Antibody variants against a bacterial 4Fe-4S ferredoxin

The target is a bacterial 4Fe-4S ferredoxin, the delta subunit of 2-oxoglutarate ferredoxin oxidoreductase.

Target sequence: MKGTAAQATGRIEIDFERCKACELCVPACPKTCIEMGKGINRQGYAAAVFARPGDCTGCAICAEFCPDVCIRVWR

Starting antibody Fv, numbered sequentially along each chain: VH: QVQLVQSGAEVKKPGSSVKVSCKASGYTSIHDVFSWVRQAPGQGLEWMGRIIIVRGTTNYAQKFQGRVTITADKSTSTAYMELSSLRSEDTAVYYCARPDYGRHYYRTFDYWGQGTTVTVSS VL: QSVLTQPPSASGTPGQRVTISCSGSSSNTGVGMLNWYQQLPGTAPKLLIYDNNKRPRGVPDRFSGSKSGTSASLAISGLQSEDEADYYCAARDSSLRVTVFGGGIKLTVL

Here is the predicted structure of the unmutated complex.
């Protein structure tokens, strides 16, 4: 296990408007970087947010489990 | 079409445990989520917990935390719910349920098992 | 914690329009999508309405859902005797990361 935020090397971008709030990405993230947000998109869903960017390693597990292909990953 | 077939009715004594199975047939997905919902006689639906199959990740309702264990066997498409330290108030019909695979189905209970009656009596 | 509140019962006569309510909180119905389940006597529940107002295939258009703020409604127009059932609202509570059900409402068709 890596330490805290000083070890983060990745980031993600979640497409706010495409997200349908399935929540599958939340438990998929081993660093718990993702939460369900409070903002409502045009479709009426409370989309996921990149809540802890400092902990992300860029592993892309969240993107693999997003059924709506909403997550881009950079390392 | 998905079918969920649950194990048969059980009669248990207080203090014991029960393990109910739920086997899915038909269309399945690694994104599948199995949820357990119970209904005491004359009462409403009560969500107990869920498992996300691919990671084995569980969430439990606070009321059942420490007494419920939900597991799954991916090779047989079977989920299990074990409830320990049974009390008379645990007498209920226990349902498994899951969403339809796809973009709109993960937060819904589209498929329900037939229910398993668990009776806890001395 | 967040509990979805429904009246315990409602009634109507064939052909009438009835409305069944569900009240929640900002952590579930205020920011999330609400689903409705119908449970006929002696059977497992059936998904009736999802994502506030969408009907699954096979659900007649006389069933409709709506949500405003933390309150939601299920409307049944052209009430039929087969609609006599228990109706439950359900939502994800995002702060607790659990699913919550309303207490259910018994609809009687007179």
């Amino acid at each position: 296990m890596k330490g805290t935020a000083a070890q983060a090397t990745g980031r993600i971008e979640i497409d706010f408007e495409r997200c349908k709030a399935c929540e599958l990405c939340v438990p998929a993230c081993p660093k718990t970087c993702i939460e369900m947000g409070k903002g409502i998109n045009r479709q009426g869903y409370a989309a996921a947010v990149f809540a802890r960017p400092g902990d992300c390693t860029g592993c892309a597990i969240c993107a693999e489990f997003c059924p709506d292909v909403c997550i881009r990953v950079w390392r | 079409q998905v079918q969920l077939v649950q194990s048969g009715a059980e009669v248990k004594k207080p203090g014991s445990s029960v393990k109910v199975s739920c086997k899915a047939s038909g269309y399945t997905s690694i994104h599948d989520v199995f949820s357990w919902v119970r209904q005491a006689p004359g009462q409403g639906l009560e969500w107990m917990g869920r498992i996300i199959i691919v990671r084995g990740t569980t969430n439990y309702a606070q009321k059942f935390q420490g007494r419920v264990t939900i597991t799954a066997d991916k090779s047989t498409s079977t989920a299990y719910m074990e409830l320990s330290s049974l009390r008379s108030e645990d007498t209920a019909v226990y349902y498994c349920a899951r969403p339809d695979y796809g973009r709109h189905y993960y937060r819904t209970f589209d498929y329900w098992g037939q229910g398993t009656t668990v009776t806890v009596s001395s | 914690q967040s509990v979805l509140t429904q009246p315990p019962s409602a009634s109507g006569t064939p052909g009438q329009r009835v409305t069944i309510s569900c009240s929640g909180s900002s952590s579930n119905t205020g920011v999330g999508m609400l689903n409705w389940y119908q449970q006929l006597p002696g059977t497992a529940p059936k998904l009736l309405i999802y994502d506030n107002n969408k009907r699954p295939r096979g659900v007649p258009d006389r069933f409709s859902g709506s949500k405003s703020g933390t309150s939601a409604s299920l409307a049944i127009s052209g009430l039929q005797s087969e609609d006599e059932a228990d109706y439950y609202c359900a939502a994800r509570d995002s702060s607790l990361r659990v699913t919550v059900f309303g207490g259910g409402i018994k609809l009687t068709v007179l």

Nothing here is measured in the laboratory: structures and outcomes alike are computed predictions.

Q: Heavy Arg50 makes no lasting target contact, while light Asp51 hydrogen-bonds to target Tyr45. What do heavy R50K and light D51P do?

A: The pair is predicted to impair binding, so the start remains the working design. The mutant cannot be placed reliably, but proline lacks aspartate's hydrogen-bonding side chain and may distort the loop.

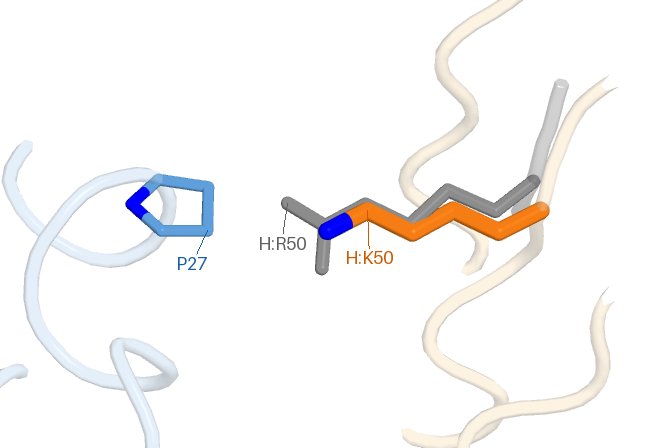
Heavy R50K near target Pro27, with the old side chain gray, the new one orange and the target blue. Here and below, any dashes link polar atoms that lie close in one sampled model; some don't hold up in repeat predictions, and the text doesn't count them.

Q: Heavy His31 rests on target Leu24 and Phe65, and light Ser94 has no regular partner. What about heavy H31R with light S94N?

A: This mutant is predicted to bind better and becomes the working design. Heavy Arg31 keeps that packing, reaches target Pro67 and hydrogen-bonds to the backbone of target Glu64 and Phe65. Light Asn94 only grazes the surface. Arginine's reach may help, though neither mutation is tested alone.

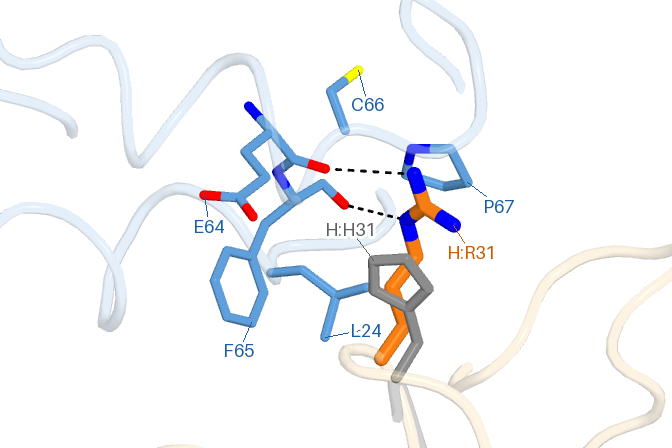
Heavy H31R with target Leu24, Glu64, Phe65 and Pro67.

Q: Heavy Ile30 brushes target Glu64 and Phe65, heavy Arg107 skims target Lys20, Ala21 and Tyr45, and light Met33 lies against target Gly44 and Tyr45. How do heavy I30H, heavy R107Y and light M33S fare?

A: They are expected to reduce affinity greatly and are dropped. No dependable pose explains this, although serine is probably too short to replace methionine's packing.

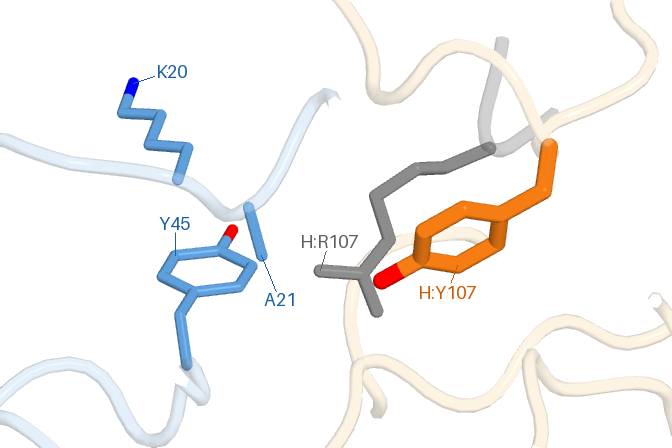
Heavy R107Y laid onto the earlier pose, beside target Lys20, Ala21 and Tyr45.

Q: Heavy Val54 touches target Phe65, and heavy Arg107 still only skims its patch. What follows from heavy V54Y and R107H?

A: The predicted effect is strongly positive, and both mutations join the working design. Heavy Tyr54 spans target Pro27, Ala28 and Phe65, while heavy His107 hydrogen-bonds to the target Lys20 backbone and leans on target Tyr45. The pose shifts: heavy Arg55 moves from target Phe65 to Pro27, and heavy Arg31 loses its bond to the target Phe65 backbone. Plausibly, tyrosine covers the nonpolar helical surface better, while compact histidine suits the target loop.

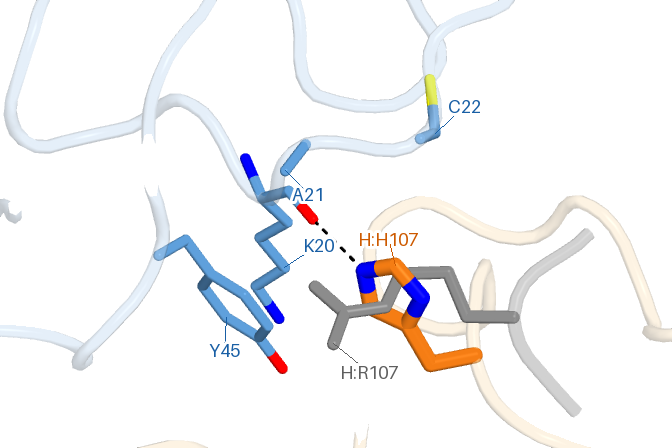
Heavy R107H with target Lys20, Ala21, Cys22 and Tyr45.

Q: Heavy Arg31 now rests on target Phe65, heavy Thr57 grazes target Pro27, and light Met33 contacts target Gln43 and Tyr45. What happens with heavy R31H, heavy T57Y and light M33K?

A: Together they are predicted to boost binding, and this becomes the working design. Heavy His31 meets target Leu24 and Phe65, heavy Tyr57 covers target Val26 and Pro27, and light Lys33 keeps only target Gln43. Elsewhere, heavy His104 gains hydrogen bonds to target Lys20 and Asp68. Broader helix coverage may contribute, but the combined result does not show that histidine beats arginine at heavy 31.

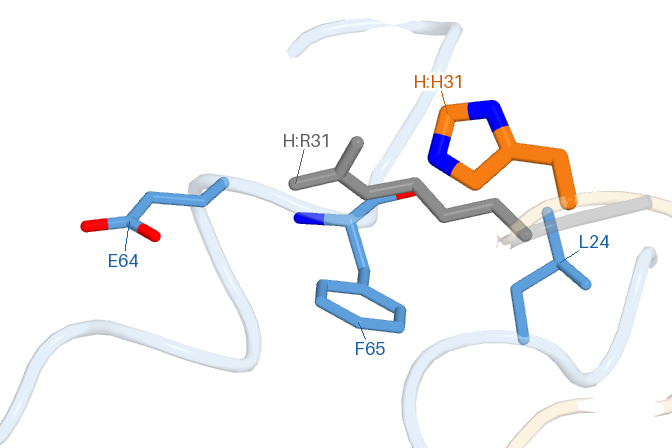
Heavy R31H with target Leu24, Glu64 and Phe65.

Q: Heavy Arg50 now forms a salt bridge with target Glu23, and heavy His104 engages target Lys20, Pro67 and Asp68. What do heavy R50H and H104K bring?

A: A large drop in affinity is expected, so neither is kept. Heavy His50 scarcely reaches target Glu23, and heavy Lys104 bonds only to the target Pro67 backbone. Heavy His107 also loses contacts. Giving up partners for both acidic target residues is a likely cost.

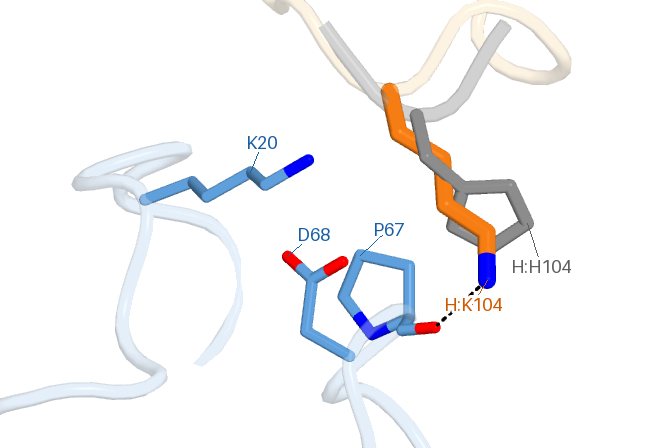
Heavy H104K with target Lys20, Pro67 and Asp68.

Q: Heavy His31 sits on target Leu24 and Phe65, heavy Arg55 bonds to the target Pro27 backbone and touches Pro30, and light Arg92 pairs with target Glu23. What of heavy H31M, heavy R55L and light R92F?

A: This mutant is predicted to bind much worse and is set aside. Heavy Met31 adds target Pro67, heavy Leu55 covers target Pro27, Ala28 and Phe65, and light Phe92 lies against target Glu23. Nonpolar contact apparently cannot repay the lost polar bonds, especially as heavy Ile52 and Tyr54 leave target Pro27.

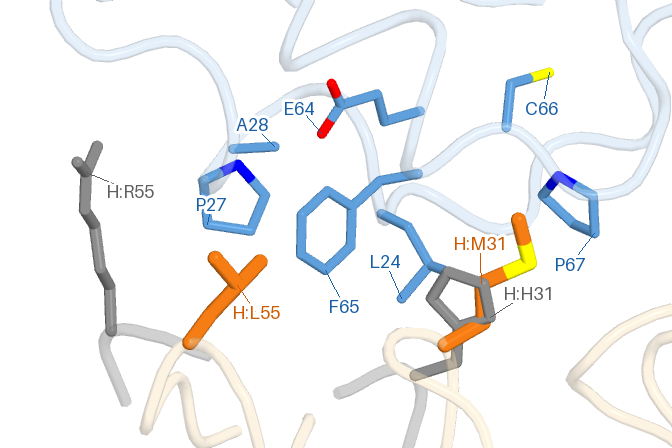
Heavy H31M and R55L with target Leu24, Pro27, Ala28, Phe65 and Pro67.

Q: Heavy Ile30 grazes target Phe65, heavy Arg50 pairs with target Glu23, and light Val31 brushes target Ile40, Gln43 and Gly44. How do heavy I30S, heavy R50Y and light V31Q compare?

A: They are predicted to diminish binding sharply, and the working design stands. Heavy Ser30 stays peripheral, light Gln31 meets target Gly44, and heavy Tyr50 hydrogen-bonds to target Glu23. That neutral bond may be a poor substitute for charge pairing, and heavy His104 and His107 lose hydrogen bonds too.

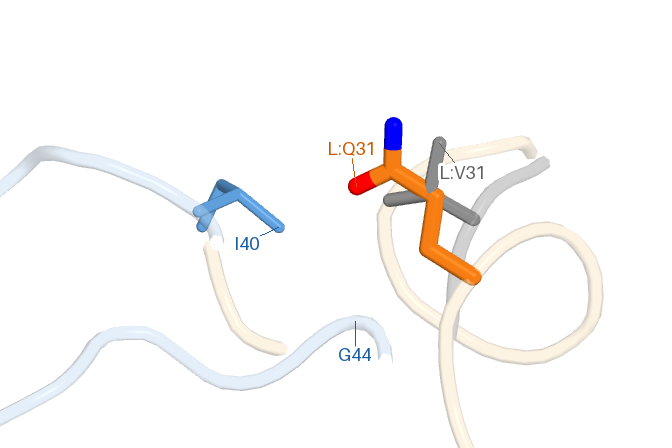
Light V31Q with target Ile40 and Gly44.

Q: Heavy His104 bonds to target Lys20 and Asp68. Light Asn94 nestles against target Ile40, Tyr45 and Ala46, bonding to the backbone of Gly44 and Ala46. What do heavy H104D and light N94Q do?

A: The predicted effect is negative, and both are dropped. Heavy Asp104 forms a salt bridge with target Lys20 but leaves Asp68, which may repel it. Light Gln94 retains only target Tyr45 and the Ala46 backbone bond, suggesting that the longer amide fits less well.

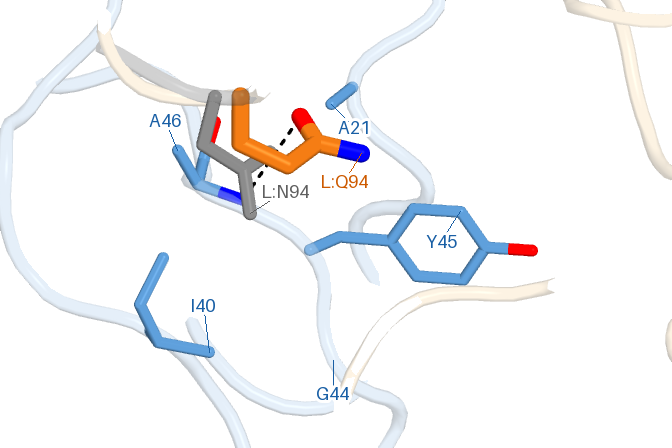
Light N94Q with target Ile40, Gly44, Tyr45 and Ala46.

Q: Heavy Arg55 holds the target Pro27 backbone, while heavy Tyr106 lies among target Lys20, Cys22, Pro67 and Asp68, hydrogen-bonding to the last. What about heavy R55F with Y106E?

A: The pair is expected to reduce affinity and is not kept. Heavy Phe55 takes up target Pro27, Ala28 and Phe65, seemingly displacing its neighbors. Heavy Glu106 touches only target Lys20, probably missing the ring's broad packing and bringing negative charge near target Asp68.

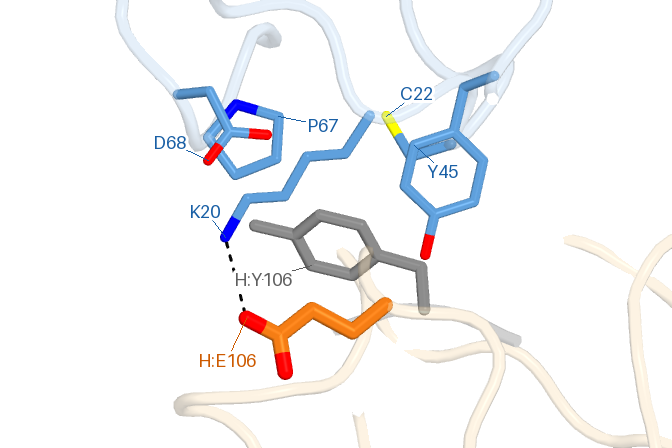
Heavy Y106E with target Lys20, Cys22, Pro67 and Asp68.

Q: Heavy His107 bonds to the backbone of target Lys20 and Ala21, light Lys33 touches target Gln43, and light Asn94 grips the target loop around Tyr45. What follows from heavy H107D, light K33L and light N94T?

A: Binding is predicted to be far worse, so the working design stays. No trustworthy pose emerges, leaving the loss of backbone hydrogen bonds as only a possible cause.

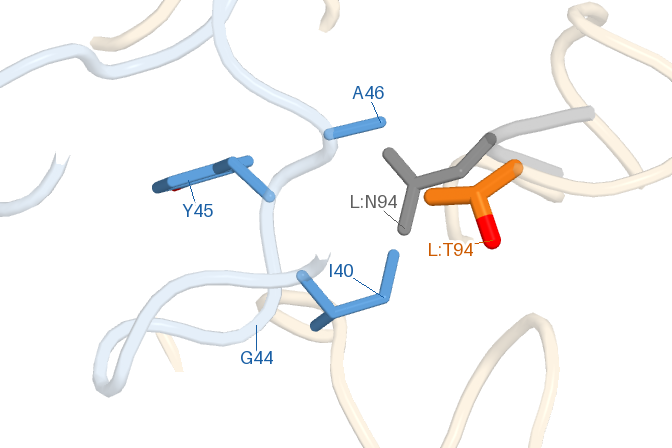
Light N94T laid onto the earlier pose, beside target Ile40, Gly44, Tyr45 and Ala46.

Q: Heavy His31 contacts target Leu24 and Phe65, light Lys33 meets target Gln43, and light Arg92 pairs with target Glu23. How do heavy H31K, light K33E and light R92Y fare?

A: They are predicted to impair binding and are discarded. Heavy Lys31 bonds to the target Glu64 backbone, light Glu33 forms a salt bridge with target Lys20, and light Tyr92 hydrogen-bonds to target Glu23. These gains may be outweighed as light 92 loses its charge and heavy His104 loses its hydrogen bonds.

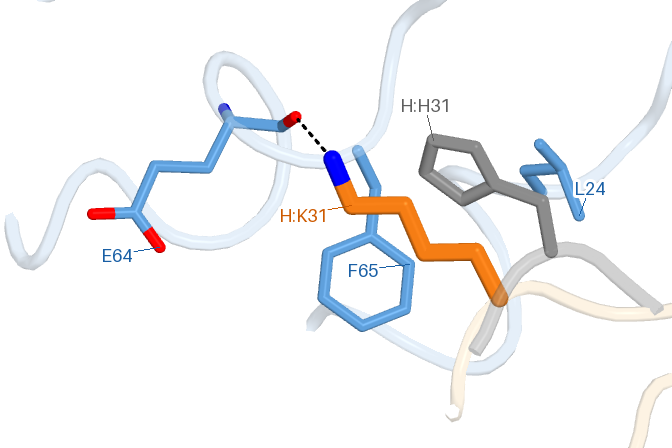
Heavy H31K with target Leu24, Glu64 and Phe65.

Q: With heavy His31 on target Leu24 and Phe65, heavy Tyr106 bonded to target Asp68, and light Lys33 against target Gln43, what do heavy H31D, heavy Y106R and light K33L bring?

A: The predicted effect is strongly negative, and none is retained. The pose is too uncertain to interpret, though replacing packed rings with charged groups could be costly.

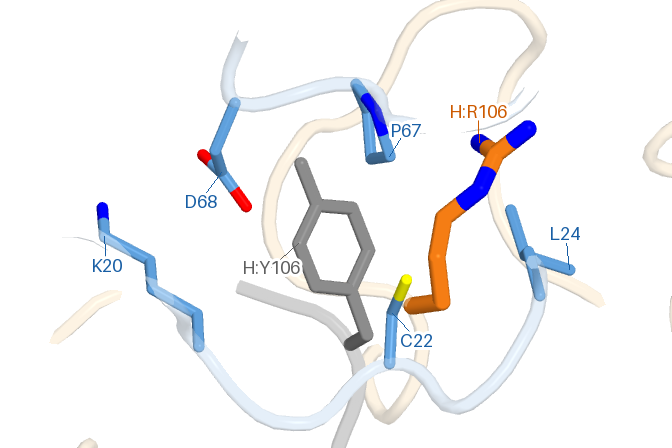
Heavy Y106R with target Lys20, Cys22, Pro67 and Asp68.

Q: Heavy Arg50 pairs with target Glu23, and heavy Tyr54 covers target Pro27, Ala28 and Phe65. What happens with heavy R50Q and Y54F?

A: This mutant is predicted to bind far worse and is dropped. In a shifted pose, heavy Gln50 has no lasting contact and heavy Phe54 keeps only target Phe65. The missing salt bridge is a likely cause, but the lost hydroxyl may also matter.

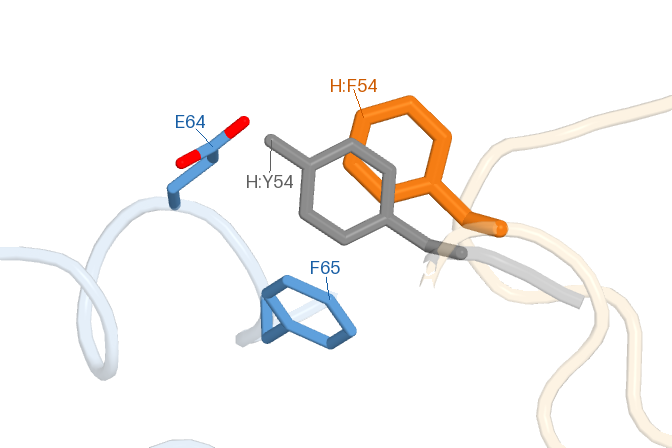
Heavy Y54F near target Glu64 and Phe65, with the earlier binder laid onto the new pose.

Q: Heavy His107 engages target Lys20, Ala21 and Tyr45, and light Lys33 rests on target Gln43. What of heavy H107Y with light K33E?

A: They are expected to reduce affinity substantially, leaving the working design unchanged. Heavy Tyr107 keeps target Ala21 and Tyr45 but lacks the Lys20 backbone bond, while light Glu33 merely brushes target Tyr45. An aromatic ring alone may not reproduce histidine's bonding geometry.

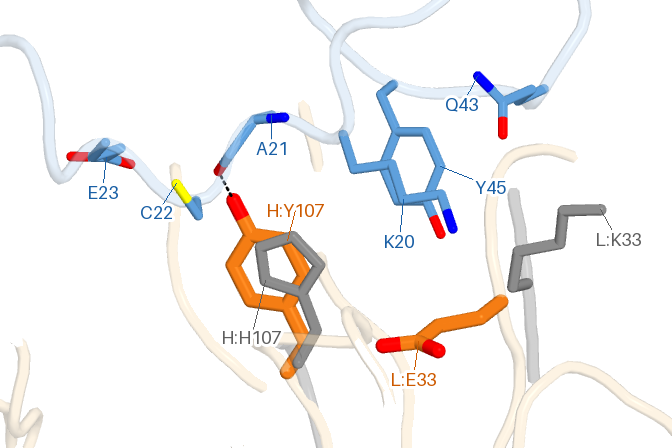
Heavy H107Y and light K33E with target Lys20, Ala21, Gln43 and Tyr45.

Q: Heavy Ile52 lies against target Glu23, Leu24 and Pro27, and heavy Tyr106 against target Lys20, Cys22, Pro67 and Asp68. How do heavy I52H and Y106I compare?

A: The pair is predicted to diminish binding greatly and is set aside. Without a reliable pose the reason is open, but histidine adds polarity, and isoleucine lacks tyrosine's reach and hydroxyl.

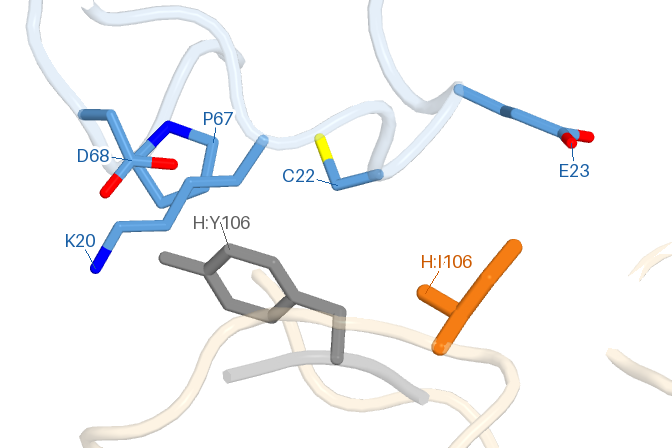
Heavy Y106I with target Lys20, Cys22, Pro67 and Asp68.

Q: Heavy Val33 grazes target Leu24, while heavy His107 holds the backbone of target Lys20 and Ala21. What do heavy V33F and H107D do?

A: Much worse binding is predicted, and neither is kept. Heavy Phe33 settles against target Leu24, but heavy Asp107 finds no steady partner and heavy His104 loses its hydrogen bonds. A carboxylate cannot donate to backbone carbonyls, which may explain the loosened loop.

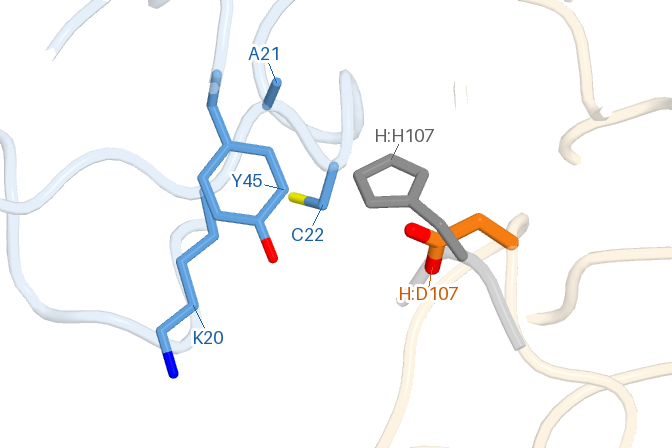
Heavy H107D with target Lys20, Ala21, Cys22 and Tyr45.

The best design overall is the fifth mutant, predicted to bind far better than the start, with a confidently modelled interface. It carries heavy V54Y, T57Y and R107H and light M33K and S94N, with heavy 31 back at histidine.

Final sequence: VH: QVQLVQSGAEVKKPGSSVKVSCKASGYTSIHDVFSWVRQAPGQGLEWMGRIIIYRGYTNYAQKFQGRVTITADKSTSTAYMELSSLRSEDTAVYYCARPDYGRHYYHTFDYWGQGTTVTVSS VL: QSVLTQPPSASGTPGQRVTISCSGSSSNTGVGKLNWYQQLPGTAPKLLIYDNNKRPRGVPDRFSGSKSGTSASLAISGLQSEDEADYYCAARDNSLRVTVFGGGIKLTVL

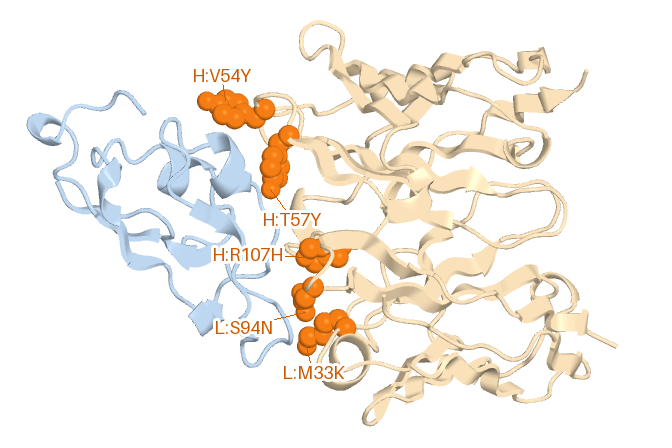
The whole final complex, with the target pale blue, the binder pale orange and side chains that differ from the start as orange spheres.

The predictions favor broad packing over target Leu24, Val26, Pro27, Ala28 and Phe65, supplied by nonpolar heavy Ile52 and the rings of heavy His31, Tyr54 and Tyr57, with heavy Arg55 bonding to the backbone alongside. At target Glu23 they favor positive charge, from heavy Arg50 and light Arg92 and Arg97. The target loops bearing Lys20 and Asp68 suit hydrogen-bonding rings at heavy His104, Tyr106 and His107, while the target backbone at Gly44 and Ala46 suits the short amide of light Asn94.

Because the mutations come in groups, lessons about single positions remain inferences. Still, the predictions argue against removing the arginines at heavy 50, heavy 55 and light 92, placing acids at heavy 104, 106 or 107, or gaining a new contact at the expense of the heavy chain's bonds to target Lys20 and Asp68.